Designing a minibinder against YciF

How does a small helical protein grip a surface that offers so many acids and so little exposed hydrocarbon? The site on our target, protein YciF from an unclassified Neochlamydia, is mostly helical, with glutamates scattered around a tyrosine, an isoleucine and a few leucines. Charged groups are comfortable in water, so a binder must repay whatever hydration it takes from them, through well-placed polar partners or nonpolar packing.

Target sequence: MKLTSMEDLLVYELQDLLSGEMQMVEALPLMQKAASHPELKAAFEKHLQETKQQVKRLEIALSYLDAEVSHTTVCKAMKGMIAEGEEIIKIHAPDDLKDAGLIGAAQKIEHYEIAGYGTAKAHAAWLSLDEVVNLLDETLQEEASTDKKLTKLAEGSMFTSGINKQASK

Starting binder, 63 residues: RERTPADRARYREMARKLHYGTATDEDLERFLRETEGDPNVPRLQRRLAAETLEAQRRARAAQ

Predicted starting complex, target first:
Amino acid sequence: MKLTSMEDLLVYELQDLLSGEMQMVEALPLMQKAASHPELKAAFEKHLQETKQQVKRLEIALSYLDAEVSHTTVCKAMKGMIAEGEEIIKIHAPDDLKDAGLIGAAQKIEHYEIAGYGTAKAHAAWLSLDEVVNLLDETLQEEASTDKKLTKLAEGSMFTSGINKQASK
Amino acid sequence: RERTPADRARYREMARKLHYGTATDEDLERFLRETEGDPNVPRLQRRLAAETLEAQRRARAAQ
């Protein structure tokens, strides 16, 4: 791969982000099914719907740049993080402990995406591509909101009650 | 043939309509008709236009 401009770098970043979001569309239903706590299940379902819109925003962003979807791009970082989440799904553990693991796996992905969208947004801003900046910012706000919700679930009664009970045995 | 400045302006305008949800059925139909068979037209944008048109038709039929 050869990058010769900031625009080339932005297209590459958007194609990589799109690969990651498409992988998440496939992974989120599995995480939702594996989760036990109703609020965690609801968080995964809501984020699935957001992720589908994030795919569309990335496609629109690429179209602003006269670019195409890359059918050969696979985001390696997302693939690895999803594989770690799949190991949590398969683990034999009490429901509360598995939910804690699922939250951790999901938060790693959210922070990766926050970094990726933040980087791409800064590059789009440097290129004065205001419509692309706005599209990426919409997704950034959704990712940040999801991260805060997952932190609440982890620190709240679900995580505290589960871990405290398991630690007493 | 290469994309002219007029071509790029047209593609950007369609991207804006897709972005903000302001593309009418007529906008999408005209875009698809005028770009049919042109190898210089962005394939992604034609797909997005076609998908948007189908979604709008389904939503109207469900009303």

At the start, the binder's first helix lies against the target's Tyr64 and Glu131, while its third helix meets the stretch from Glu59 to Val69. Every structure and effect described here comes from a computer model's assessment of the interface, not from measurement. Each mutant is made from the running best and compared with it.

1. What does A15V, in the binder's first helix, do? Predicted affinity increases. Ala15 packs only against the target's Tyr64, whereas valine also reaches Ser63, so its two extra methyl groups probably fill spare room. Elsewhere, the binder's Gln45 gains hydrogen bonds to the target's Ser63 backbone and Asp66, while its Arg12 loses a salt bridge to Glu131. This mutant becomes the running best.

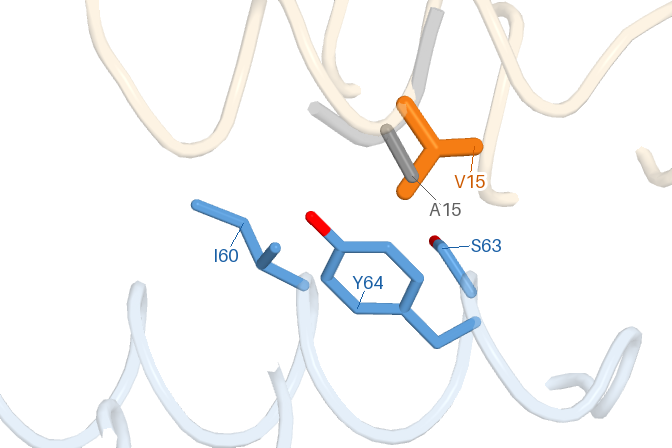
A15V, with the old side chain gray, the new one orange, and the target's Ile60, Ser63 and Tyr64 blue. Dashes in these pictures mark polar contacts in a single prediction; the description keeps to bonds found in a majority of the models.

2. How does R43P fare at the start of the third helix? It brings a large predicted loss. Arg43 takes part in a backbone hydrogen bond with the target's Glu68, and the mutant cannot be placed on the target with confidence. Proline lacks an amide hydrogen and restricts the backbone, which may disturb that bond in this arrangement.

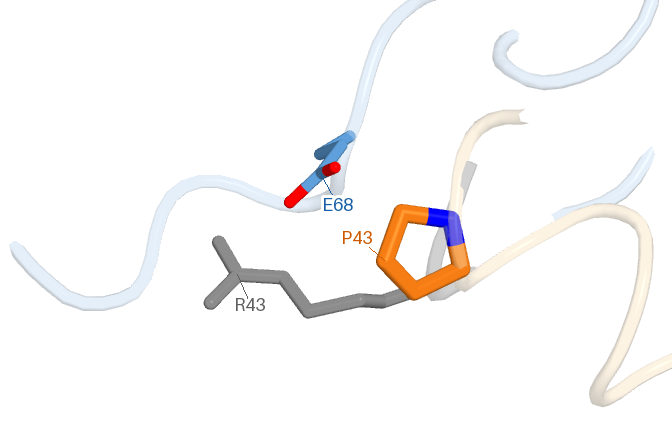
R43P beside the target's Glu68.

3. What about A49V, further along that helix? Predicted affinity is much lower, and no reliable complex emerges. Ala49 has no steady contact with the target, so the interface does not explain this. Valine suits helices less well than alanine and might crowd the binder's own fold.

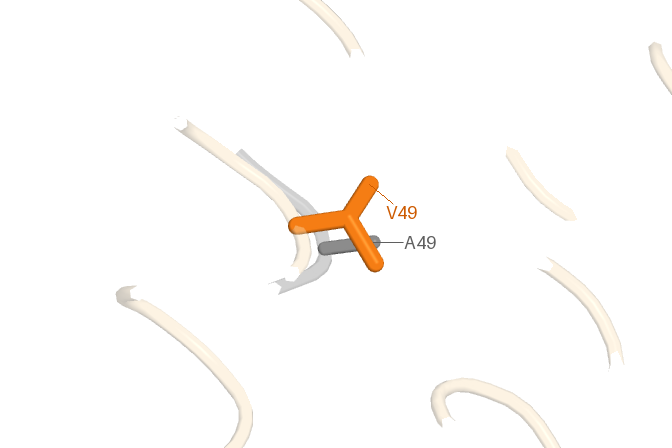
A49V overlaid on the earlier design's pose, with no target residue close enough to draw.

4. What follows from R8Y in the first helix? The mutant is predicted to bind far more weakly. Arg8 lies against the target's Asp66 and forms a salt bridge with it, while the tyrosine version finds no dependable position. A neutral ring cannot replace that charge pairing, which is a likely cause.

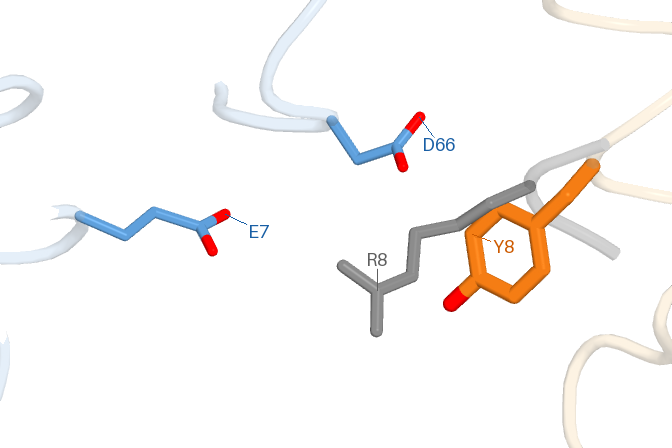
R8Y overlaid on the earlier pose, near the target's Glu7 and Asp66.

5. What does the calculation make of Q45L in the third helix? It favors the mutation. Gln45 hydrogen-bonds to the target's Ser63 backbone and Asp66, whereas leucine simply packs against Ser63. The binder also shifts. Its Arg8 now touches the target's Tyr64 and hydrogen-bonds to that residue's backbone, although its Glu2 comes near the like-charged Glu7. Binder residues Val15, Arg16 and His19 give up packing on Ser63, Tyr64 and Ile60, respectively. The gain may reflect both this new seating and leucine's lower cost of leaving water. Leu45 joins Val15 in the running best.

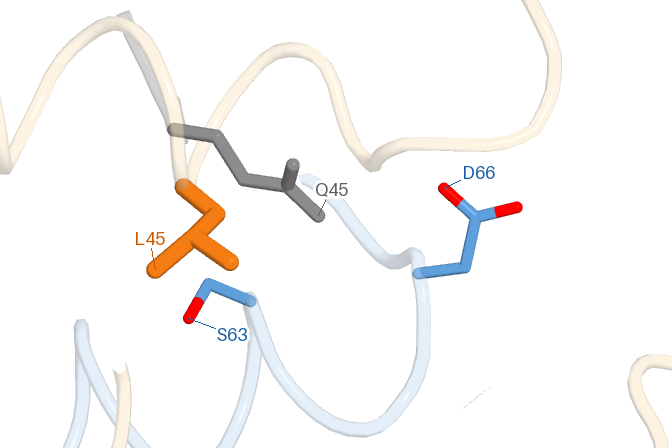
Q45L with the target's Ser63 and Asp66.

6. One helical turn along, what does L48K do? Predicted affinity decreases sharply. Leu48 rests on the target's Glu59 and Ile60, and with lysine the docking becomes uncertain. A nearby glutamate might seem to invite a positive charge, but the leucine's value probably lies in covering nonpolar atoms, especially those of Ile60.

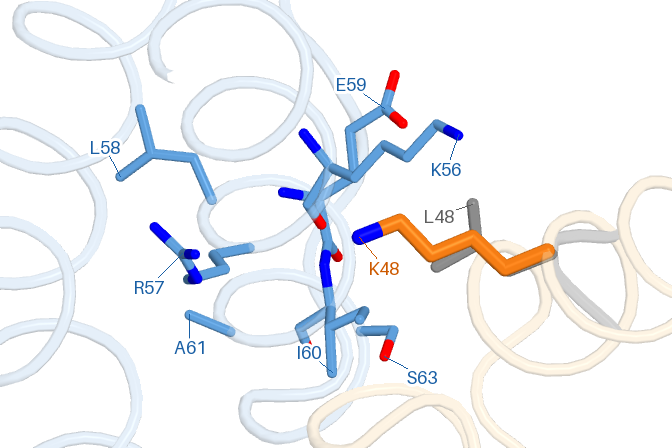
L48K overlaid on the earlier pose, among target residues including Lys56, Arg57, Glu59 and Ile60.

7. Back in the first helix, how does R16A compare? Predicted affinity is lower. Arg16 packs against the target's Glu131 and pairs with its charge, while alanine makes no lasting contact. The binder's Arg12 also stops packing on Tyr64. The result suggests that this salt bridge is worth keeping.

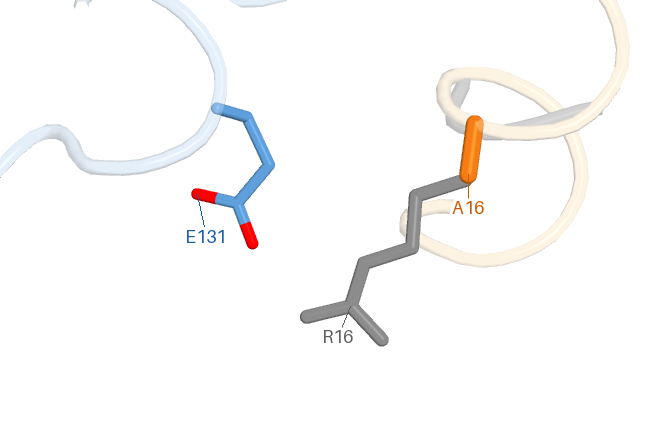
R16A and the target's Glu131.

8. What happens with L45K? The calculation strongly disfavors it. The binder loses the leucine that packs on the target's Ser63 and has no convincing placement. A charge pressed against this spot would probably shed water without finding adequate compensation.

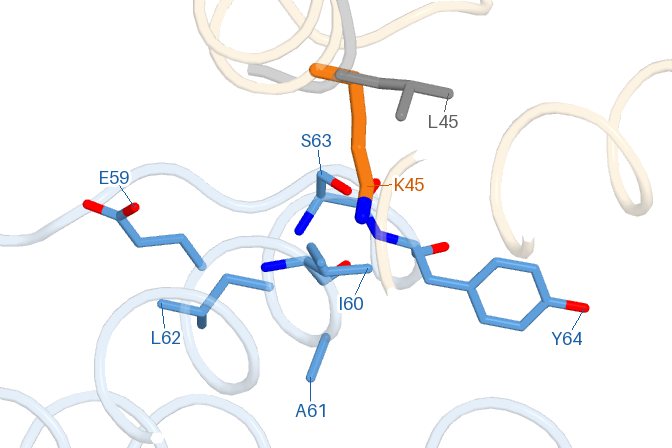
L45K overlaid on the earlier pose, beside target residues Glu59 through Tyr64.

9. And L45R at the same position? This mutant is also predicted to bind much more weakly. Again, leucine's contact with the target's Ser63 gives way to an unreliable complex. Arginine offers more hydrogen-bond donors than lysine, yet the two results suggest that a long, charged side chain fits poorly here, even with the target's Asp66 nearby.

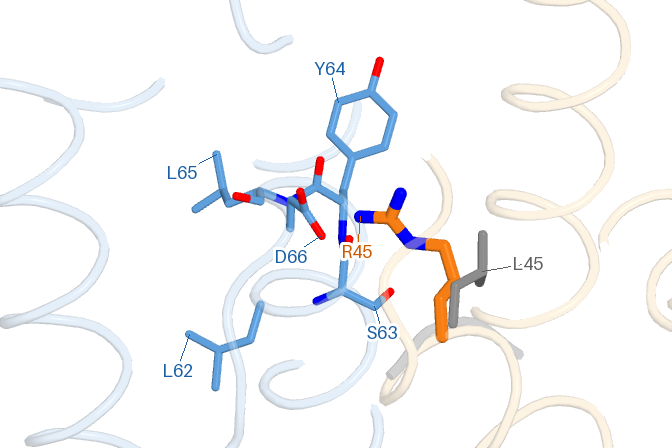
L45R overlaid on the earlier pose, beside target residues Leu62 through Asp66.

10. What is the effect of R47N in the third helix? There is a predicted loss. In the running best, Arg47 forms a salt bridge with the target's Glu68, whereas asparagine holds no steady contact. Being shorter and neutral, it presumably lacks both the reach and the attraction.

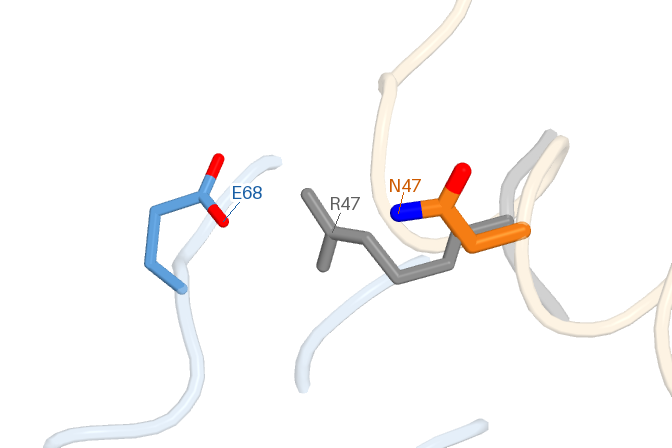
R47N and the target's Glu68.

11. How does L45N turn out? Predicted affinity decreases greatly. Asparagine trades packing on the target's Ser63 for a hydrogen bond to it, and the binder shifts. Its Val15, Arg16 and His19 recover the packing they gave up with Q45L, but its Arg8 loses a salt bridge to Glu7 and the hydrogen bond to the Tyr64 backbone. The binder's Glu2 also leaves Glu7. With glutamine, lysine, arginine and asparagine all behind leucine, position 45 appears to prefer a nonpolar side chain.

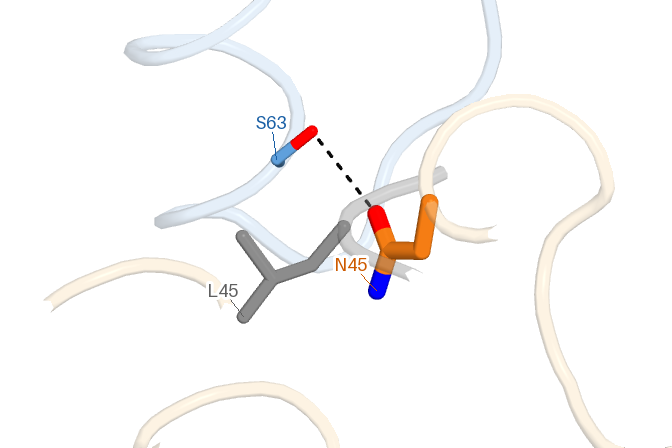
L45N with the target's Ser63.

12. What does V15A do in the present design? Predicted affinity is far lower. Alanine still touches the target's Tyr64, as valine does, and the binder's Leu44 and Arg47 even gain contacts with Glu59. However, its Arg8 loses the links to Glu7 and the Tyr64 backbone, as its Glu2 moves away from Glu7. Valine's bulk may therefore help set how the whole first helix sits.

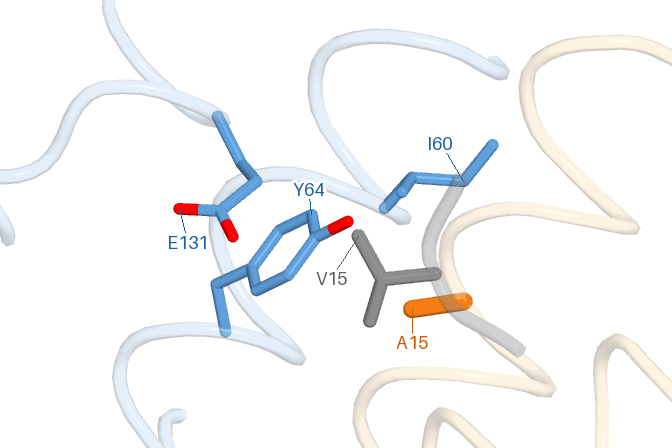
V15A with the target's Ile60, Tyr64 and Glu131.

13. How does the third helix take L44F? The predicted loss is large. Leu44 nestles among the target's Leu62, Ser63, Glu68 and Val69, and the phenylalanine mutant settles into no trustworthy pose. Both side chains are hydrophobic, so the broad, rigid ring is probably the wrong shape for this space.

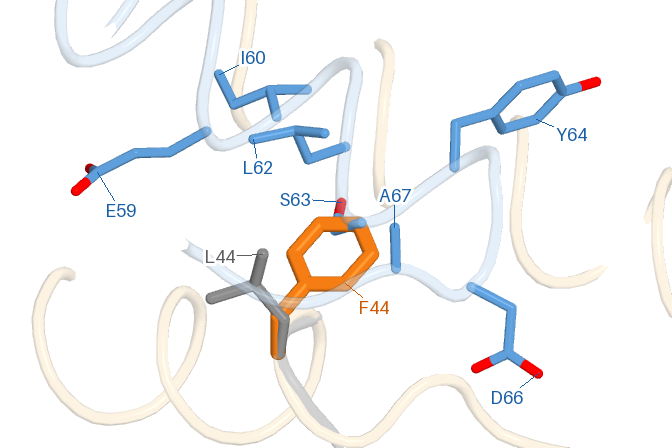
L44F overlaid on the earlier pose, among target residues including Leu62, Ser63 and Asp66.

14. What about L44N? It is predicted to bind more weakly. Asparagine keeps the contact with the target's Val69 and forms hydrogen bonds with Ser63 and the Glu59 backbone, plus a backbone bond with Glu68, but no longer packs on Leu62. The binder shifts much as it does with L45N, regaining some first-helix packing and losing the Arg8 links to Glu7 and the Tyr64 backbone. The new hydrogen bonds apparently do not repay the loss of leucine's fit.

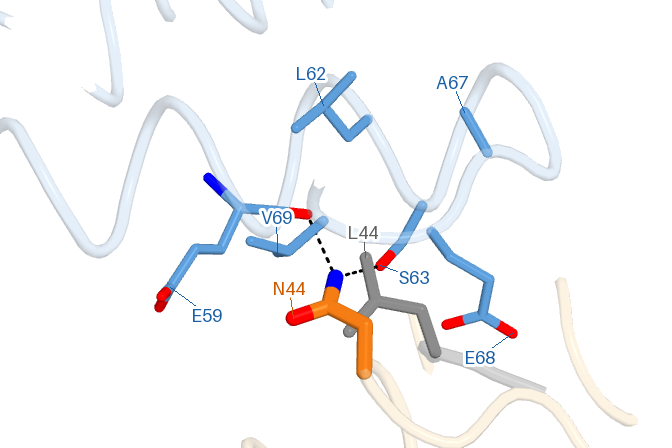
L44N with target residues including Glu59, Ser63, Glu68 and Val69.

15. What comes of R12A in the first helix? The mutant is predicted to bind more tightly. Arg12 hydrogen-bonds to the target's Tyr64 and packs against both it and Glu131, whereas alanine only grazes them. Meanwhile, the binder's Tyr11 gains a hydrogen bond to the Tyr64 backbone. Removing a long, flexible side chain may let its neighbors settle closer, and alanine also favors a helix. The running best now carries Ala12 as well.

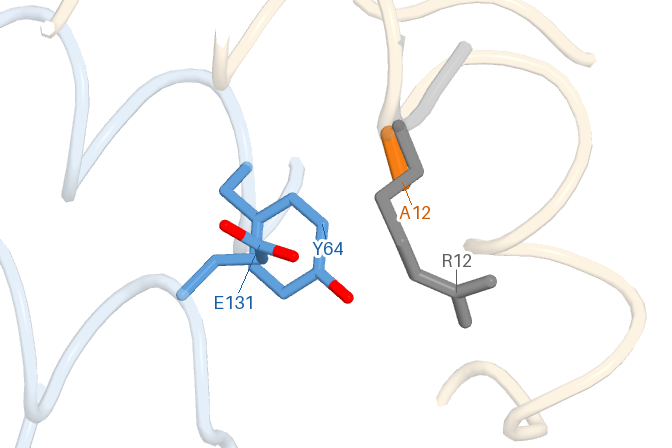
R12A with the target's Tyr64 and Glu131.

16. How does R16W fare? Predicted affinity is much lower. Arginine's packing and salt bridge with the target's Glu131 dwindle to a faint contact from tryptophan. Since both alanine and tryptophan fall short, this position seems to need a charged partner for the glutamate, which bulk alone cannot supply.

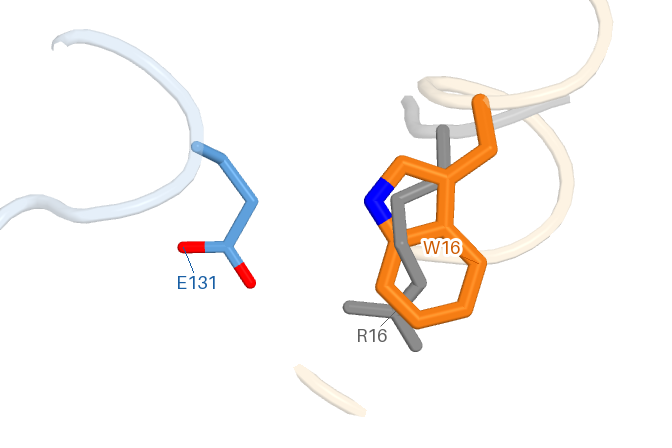
R16W and the target's Glu131.

17. What does R43P do when made in this running best? Predicted affinity is essentially unchanged. Arginine and proline alike only brush the target's Asp66 and Glu68. The backbone hydrogen bond present in the second trial is no longer seen, which may be why the same mutation now costs so little. A mutation's effect can depend on the design around it. The running best keeps Arg43.

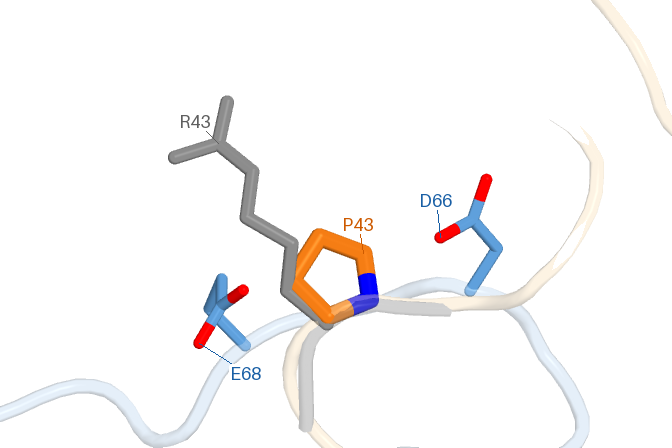
R43P with the target's Asp66 and Glu68.

18. What does E54A do, further down the third helix? The calculation shows no appreciable change. Neither glutamate nor alanine makes steady contact with the target, so removing this charge probably matters little to the interface. Glu54 stays.

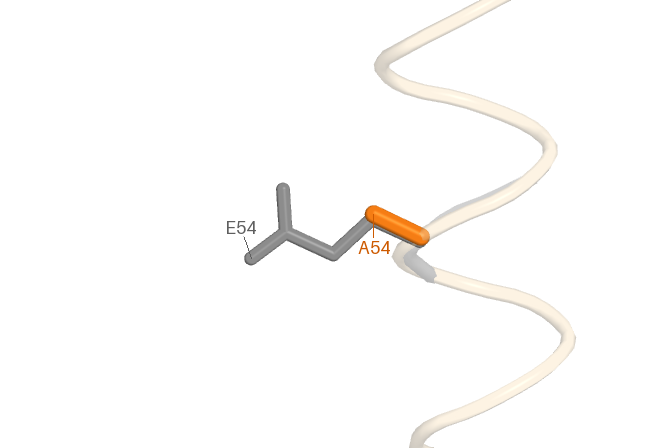
E54A, with no target residue close enough to draw.

The best design overall carries A15V, Q45L and R12A. Its predicted affinity is far higher than that of the starting binder, and its interface is modelled with confidence.

Final binder: RERTPADRARYAEMVRKLHYGTATDEDLERFLRETEGDPNVPRLLRRLAAETLEAQRRARAAQ

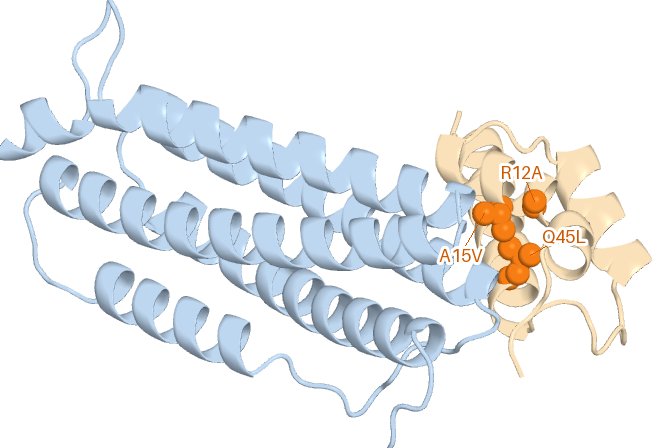
The final complex, with the target pale blue, the binder pale orange and the side chains that differ from the start as orange spheres.

So what does this target want? The predictions favor nonpolar side chains of moderate size at the center of the interface: the binder's Val15 on the target's Tyr64, Leu45 on Ser63, Leu48 on Glu59 and Ile60, and Leu44 beside Leu62 and Val69. Around them, they favor binder arginines at 8, 16 and 47, which in the final model pair with the target's Glu7, Glu131 and Glu68. At binder position 12 they prefer alanine to arginine, with neighboring Arg8 and Tyr11 bonding to the target's Tyr64 backbone. The binder's Leu18 and His19 also make contacts, but their importance is untested.

The predictions disfavor polar or charged replacements for the three central leucines, an aromatic ring at 44, shrinking Val15, valine at 49, and removing any of those three arginines. Proline at 43 is tolerated in only one of the two designs tried. On this acidic surface, the calculation favors close nonpolar packing in the middle, with positive charges placed where they can reach an acid.